Interviewer: The target is a bacterial DUF5615 domain-containing protein.

Target sequence: MKALLDMPVSVVLLDVLRTYGYEGVHAYQIGKERAPDRELLEIARREERVIITADLDFPRLLVLSGAEKPGVILFRGGNYSDREMSRLLERVLEEVPPDILECSICVVDRKRIRITRLPVGHKSR

Starting minibinder: MTREEFRRELEEAVEEYLRNGVDYVTVEFSPGVSIRVDVRFGSTRIEDVVDFYLMFFDIFEEEEARQ

Predicted complex (target, then binder):
Amino acid sequence: MKALLDMPVSVVLLDVLRTYGYEGVHAYQIGKERAPDRELLEIARREERVIITADLDFPRLLVLSGAEKPGVILFRGGNYSDREMSRLLERVLEEVPPDILECSICVVDRKRIRITRLPVGHKSR
Amino acid sequence: MTREEFRRELEEAVEEYLRNGVDYVTVEFSPGVSIRVDVRFGSTRIEDVVDFYLMFFDIFEEEEARQ
Repeated sequence: MKALLDMPVSVVLLDVLRTYGYEGVHAYQIGKERAPDRELLEIARREERVIITADLDFPRLLVLSGAEKPGVILFRGGNYSDREMSRLLERVLEEVPPDILECSICVVDRKRIRITRLPVGHKSR
Repeated sequence: MTREEFRRELEEAVEEYLRNGVDYVTVEFSPGVSIRVDVRFGSTRIEDVVDFYLMFFDIFEEEEARQ
């Protein structure tokens, strides 16, 4: 699994990914610290990266477009310290196969992990 | 459809999904717009699943309000 972390998410999570043998980049590391969410989504889709974020805008854009990729891991439920966020990500990577994460919206908080396969919503003809 | 009406339909759909072992169920949010319920991983508690899909209902509601 490959991941893309947006700006509000700590670079500490790169170490968590590495522990599981996964590759990650942070938006800062690729010069995209000011890129809009739609641009980050396109980069993630093109490079086959799961987005790791706390910003509901990424799931929102995927749902409204009916997209099947990229997958998203979304932190919700509070202001997490680096340690808490690392623990939450560890739970996700431990419990969910990477091939599922790559095609799903995965929402995690202190109590639970909730996952749905993409596409989530779509307009019927 | 109101949020409460959608919540009720969603609870019924999740119960059917969990009881009958189907691959997914579809819940219509509004004419021509539907949400696919598929929770094969993560929490399968009805309350957790319902709250999760209400997030997507709120996304669609917010988008319709912009129209």

Designer: All structures and effects discussed here are a model's predictions, plausible but not confirmed by measurement.

Interviewer: What happens with D38N and F52L in the binder?

Designer: Predicted binding is improved, making this the current lead. N38 stays against the target's R117 and adds a backbone hydrogen bond to it. L52, in the binder's second helix, keeps the target's V107, R114 and T116 but loses I115. Leucine may fit these strands more easily, though either substitution could account for the gain.

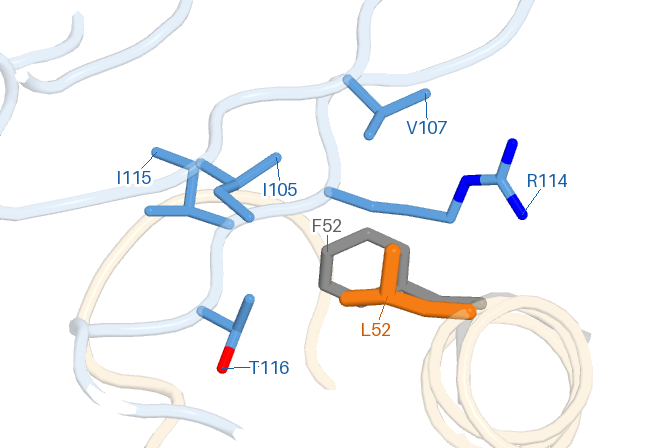
F52L near target V107, R114 and T116, with the old side chain gray, the new one orange and target residues blue. In every panel, a dashed line is a polar contact in that particular model; the text goes by what most predictions agree on, which may be fewer bonds.

Interviewer: How about R36M with R40Y?

Designer: Predicted affinity falls sharply, and no reliable complex emerges. In the lead, binder R36 rests against target P119 and pairs its strand backbone with V120, while binder R40 only grazes target R117. That makes position 36 the likelier cause, but the two aren't separated.

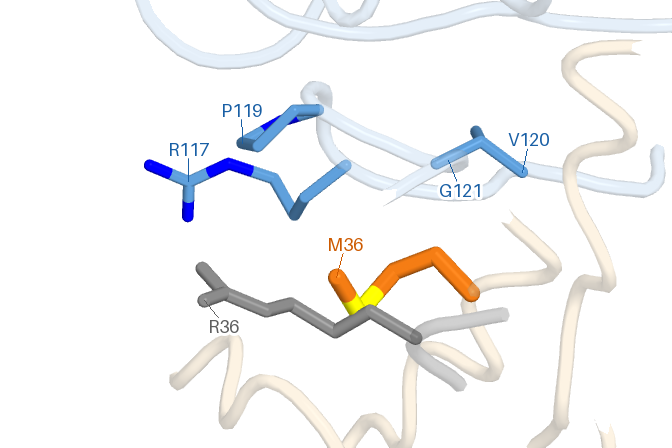
R36M overlaid on the lead's pose, near target P119 and V120.

Interviewer: And N38D with F41K?

Designer: That scores far below the lead, with no dependable placement. The binder's loop residue F41 had covered the target's P97 and I100, a nonpolar patch that probably suits charged lysine poorly. Undoing the asparagine at 38 may also contribute.

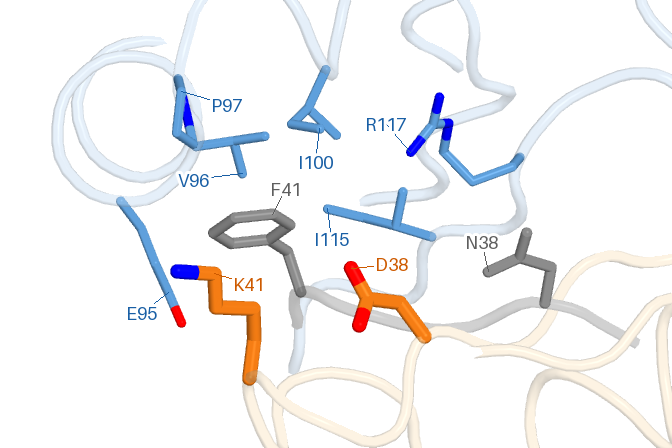
N38D and F41K overlaid on the lead's pose, near target P97, I100 and R117.

Interviewer: What do N38Q and Y53N do?

Designer: Computed binding goes down steeply, and the binder's position becomes uncertain. Its helix residue Y53 had both leaned on and hydrogen-bonded to target T116, which the much shorter asparagine may not reach. Glutamine also lengthens the side chain beside target R117.

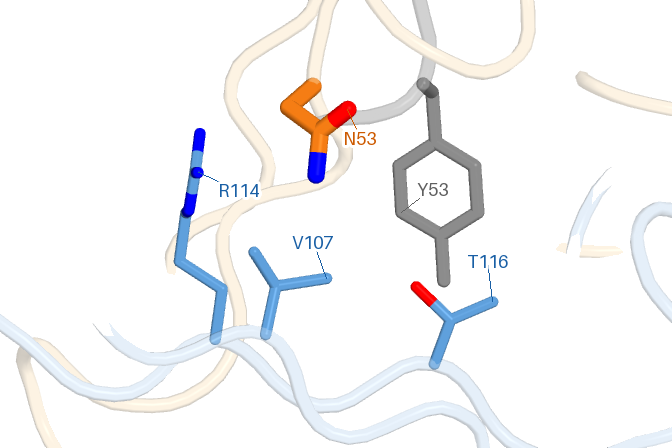
Y53N near target V107, R114 and T116.

Interviewer: What about L52W alone?

Designer: It brings a large predicted loss, and the model cannot settle on a complex. The binder's leucine had fitted against target V107, R114 and T116. Tryptophan's double ring is probably too bulky for that space between helix and strands.

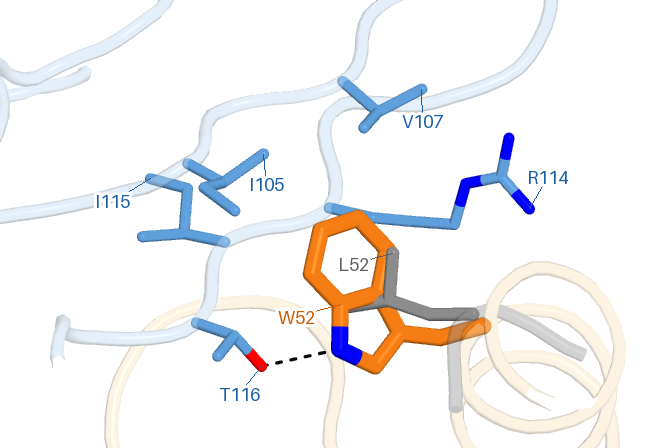
L52W near target V107, R114 and T116.

Interviewer: The next round is V39A.

Designer: Predicted affinity rises greatly, and this becomes the current lead. Valine and alanine at this binder loop position both just brush target I115, but binder F41 now reaches I115 too. The smaller side chain may let the loop settle better, although so modest a contact change doesn't fully explain the gain.

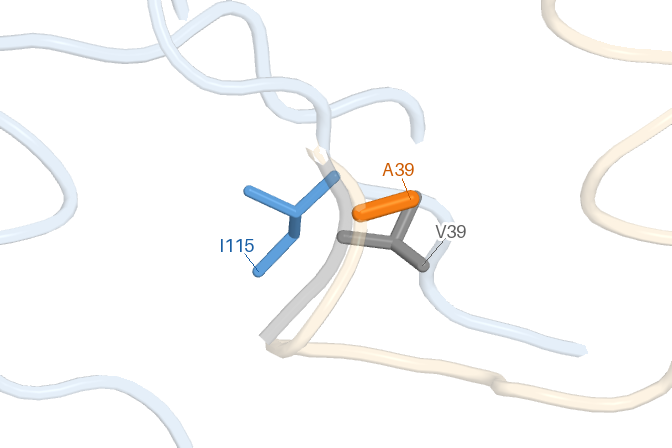
V39A beside target I115.

Interviewer: How do I35H and F56P fare?

Designer: They score far below the lead, without a trustworthy pose. Binder F56 had nestled among the target's V63, I105, T116 and V120. Proline removes that ring and tends to disrupt helices. Binder I35 only skimmed target V120, but a polar replacement might unsettle its strand.

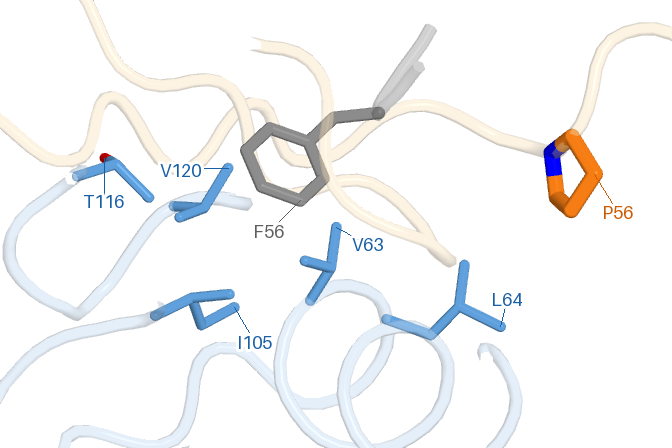
F56P overlaid on the lead's pose, near target V63, I105, T116 and V120.

Interviewer: What about N38D with F41Y?

Designer: Predicted binding is strongly reduced. Yet D38 keeps the backbone bond to target R117, and Y41 still meets target P97, I100 and I115. Binder R40 now lies near R117, which may add repulsion between positive charges. Otherwise the contacts leave the loss unexplained.

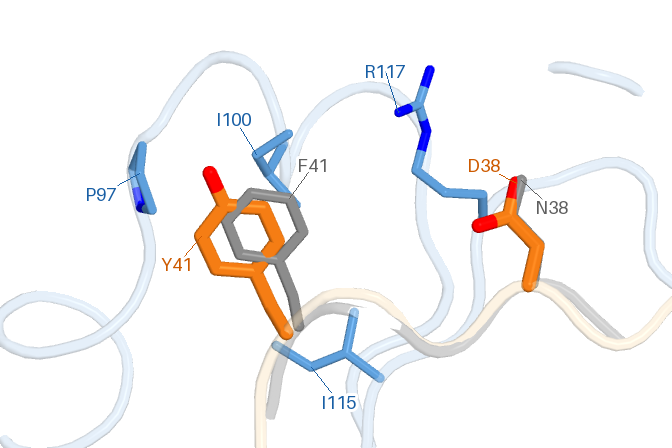
F41Y and N38D near target P97, I100, I115 and R117.

Interviewer: And S34Y by itself?

Designer: Computed binding goes down a long way. The backbone bond to target H122 survives, but binder V33 loses target K123, binder D48 loses target R114, and binder S43 loses its backbone bond to target I113. New links form from binder N38 and E63 to target T116 and R60, respectively. The bulky ring may shift the whole interface more than these can offset.

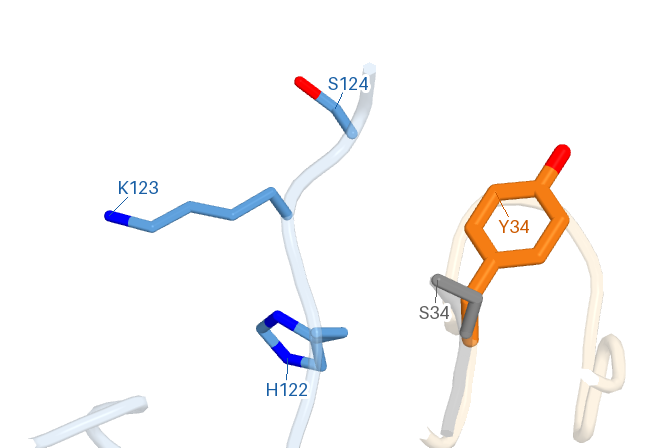
S34Y near target H122, K123 and S124.

Interviewer: What comes of S43N and F60I?

Designer: Predicted affinity falls. N43 trades the backbone pairing with target I113 for a hydrogen bond to the backbone of I115. The new isoleucine keeps target V63 but loses L64 and G121. Binder F41 gains target V96 and binder E63 bridges to target R60, but binder R45 approaches the like-charged target R112. The rearranged loop may be the cost, though neither substitution is isolated.

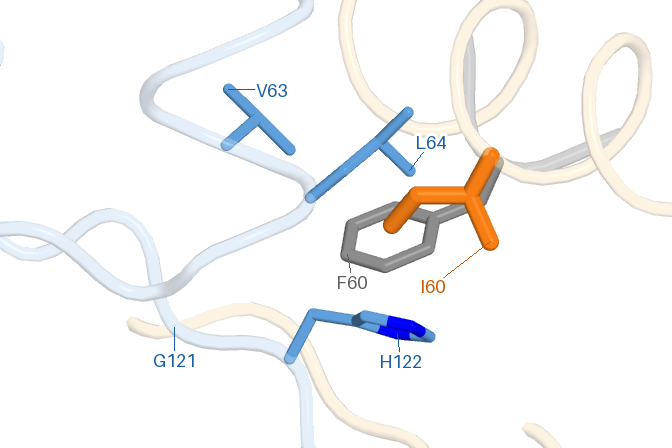
F60I near target V63, L64 and G121.

Interviewer: What does G32T do?

Designer: The predicted loss is large, with no convincing bound arrangement. Binder G32 sits in a loop and makes a backbone hydrogen bond with target S124. Glycine allows backbone angles that branched threonine resists, and this loop may need them.

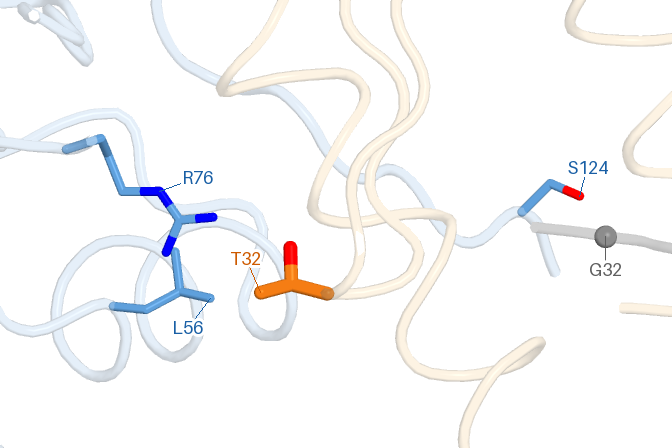
G32T overlaid on the lead's pose, with target L56, R76 and S124.

Interviewer: How about F41Y with F60L?

Designer: This scores above the lead and replaces it. Y41 holds target I100 and I115 but leaves P97, and binder L60 keeps only target V63. Binder V33 and I59 also lose target K123 and L64, respectively. However, salt bridges form from binder D51 to target R112 and from binder E63 to target R60, which may outweigh the lost packing. Since tyrosine is acceptable here, N38D looks more suspect in their earlier pairing.

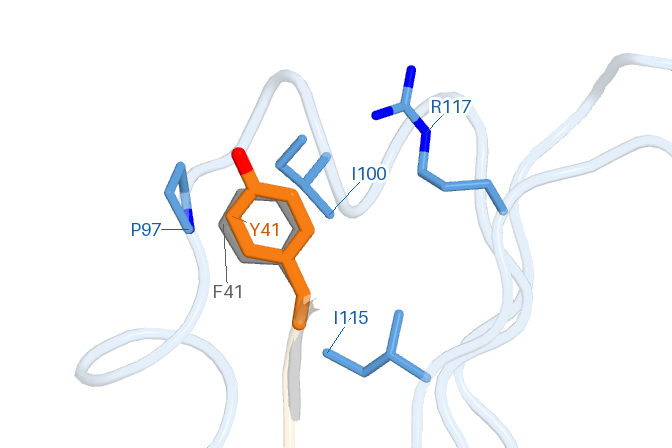
F41Y near target P97, I100 and I115.

Interviewer: Next come R36P and D51E.

Designer: Predicted binding is greatly reduced, and the docking is unresolved. Proline lacks a backbone amide hydrogen and suits strands poorly, so it could disrupt binder R36's pairing with target V120. D51E keeps the negative charge facing target R112 and seems the milder substitution.

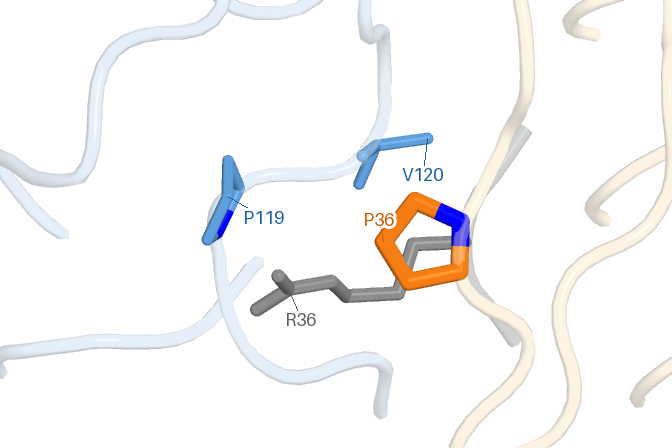
R36P overlaid on the lead's pose, near target P119 and V120.

Interviewer: And N38Q with F56K?

Designer: Predicted affinity falls heavily, leaving no credible pose. Lysine would put a charge where binder F56 meets the target's nonpolar V63, I105 and V120, which is probably costly. N38Q, beside target R117, may add to the loss.

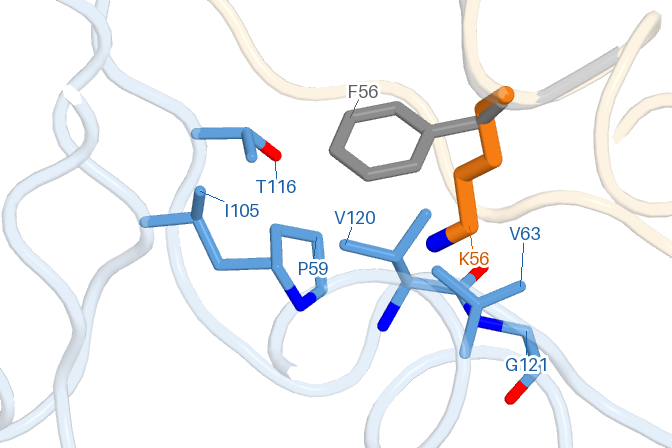
F56K overlaid on the lead's pose, near target V63, I105 and V120.

Interviewer: What happens with S34E and D48Y?

Designer: The pair scores far below the current lead and cannot be placed reliably. Binder D48 had lain against target R112 and R114, forming a salt bridge with R112 that tyrosine cannot make. S34E also enlarges the strand residue paired with target H122, where tyrosine was unfavorable.

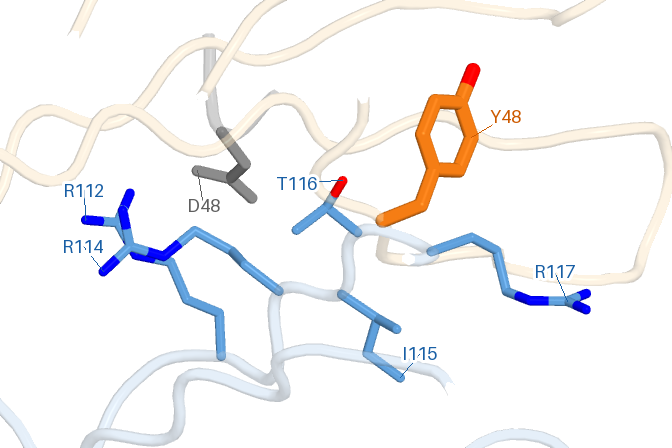
D48Y overlaid on the lead's pose, near target R112 and R114.

Interviewer: What about N38L and M55N?

Designer: There is a large predicted loss, with no clear binding mode. The binder's flexible, nonpolar M55 had reached target L56, L74 and R76, and short, polar asparagine probably fills that space poorly. Leucine meanwhile removes a polar group beside target R117. Either could matter.

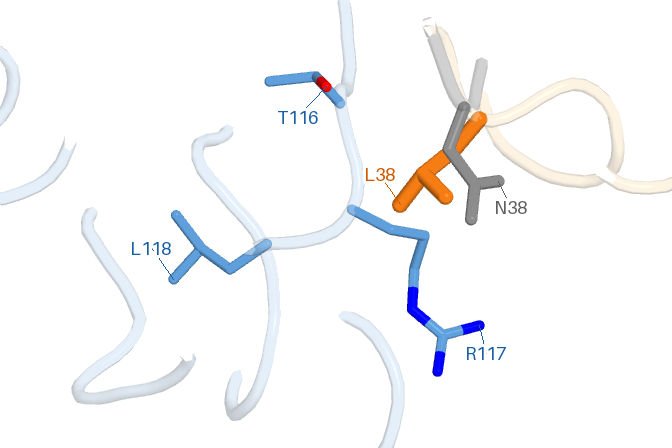
N38L overlaid on the lead's pose, near target T116, R117 and L118.

Interviewer: How do D51E and E63H compare with the lead?

Designer: Predicted binding is essentially unchanged, so the lead stays. The longer E51 forms salt bridges with target R114 as well as R112. H63 still touches target L64 but gives up the bridge to R60, while binder R66 no longer sits near that arginine. These effects may cancel. The result also points toward proline as the trouble in the R36P round.

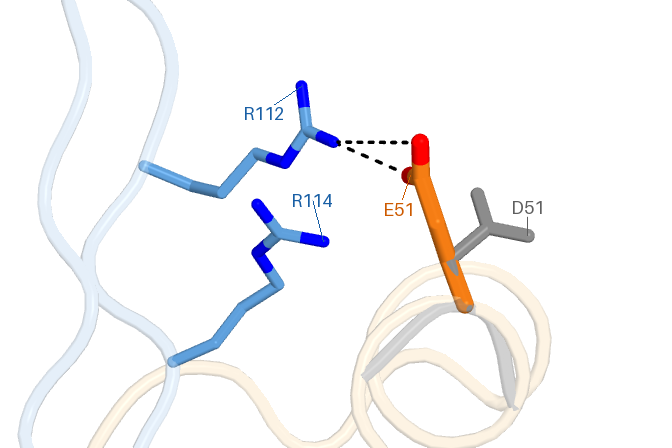
D51E near target R112 and R114.

Interviewer: And G32F with L52V?

Designer: Computed binding goes down sharply, and the model finds no firm placement. The binder loses the glycine paired with target S124. Valine is also shorter and less suited to helices than leucine, so it may fit target V107, R114, I115 and T116 less well. Their effects can't be separated.

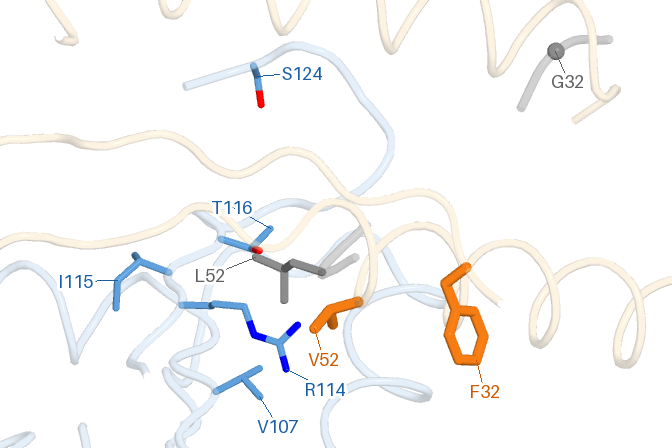
L52V and G32F with target V107, R114, I115, T116 and S124.

Interviewer: What does G32D do alone?

Designer: It scores far below the lead, again without a reliable complex. Aspartate and threonine differ chemically, yet each is costly alone. That suggests the binder loop meeting target S124 needs glycine's flexibility or small size.

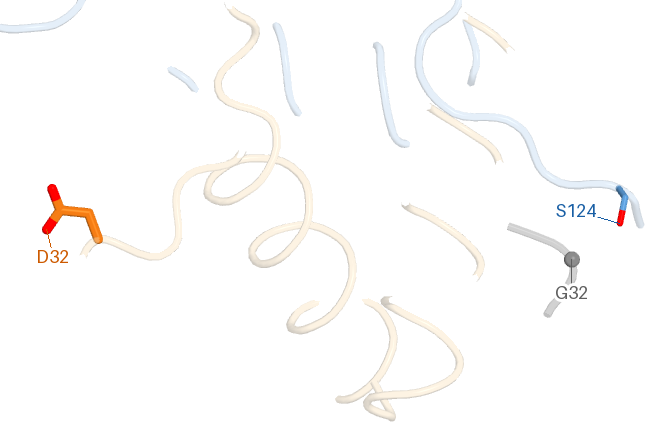
G32D overlaid on the lead's pose, beside target S124.

Interviewer: Which design comes out best overall?

Designer: The one carrying D38N, V39A, F41Y, F52L and F60L. Its predicted binding is far above the start's, and its interface is modelled with confidence.

Final sequence: MTREEFRRELEEAVEEYLRNGVDYVTVEFSPGVSIRVNARYGSTRIEDVVDLYLMFFDILEEEEARQ

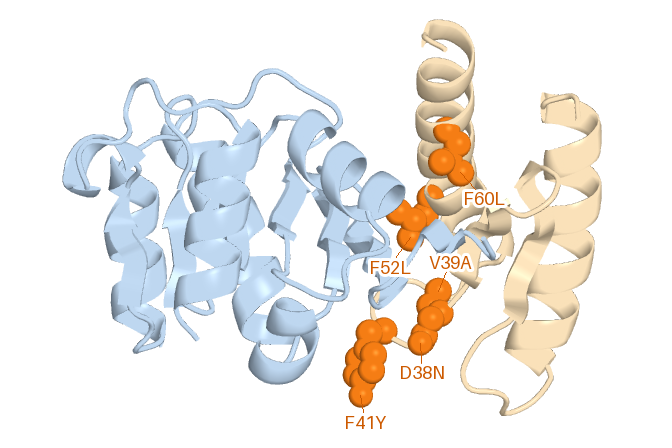
The final complex, with the target pale blue, the binder pale orange and side chains that differ from the start as orange spheres.

Interviewer: So what does this target want from a binder?

Designer: The predictions favor backbone pairing, with binder G32, S34, R36, N38 and S43 meeting target S124, H122, V120, R117 and I113, respectively. Along that stretch they prefer glycine at 32, small serine at 34 and alanine over valine at 39. Asparagine at 38 and an aromatic ring at 41, against target I100 and I115, also look favorable, though that evidence comes from paired substitutions.

On the binder's helix, they favor a largely nonpolar face: medium-sized L52 against target V107, Y53 bonded to target T116, M55 against target L56 and L74, and F56 among target V63, I105 and V120. Leucine suffices at binder position 60. Acidic side chains at 48 and 51 complement the target's R112 and R114, while the salt bridge from binder E63 appears negotiable.

The predictions most clearly disfavor replacing the binder's G32, or placing tyrosine at 34 or tryptophan at 52. Less directly, they argue against proline in the pairing strand or helix, and against charged or short polar side chains where the binder covers nonpolar target surface.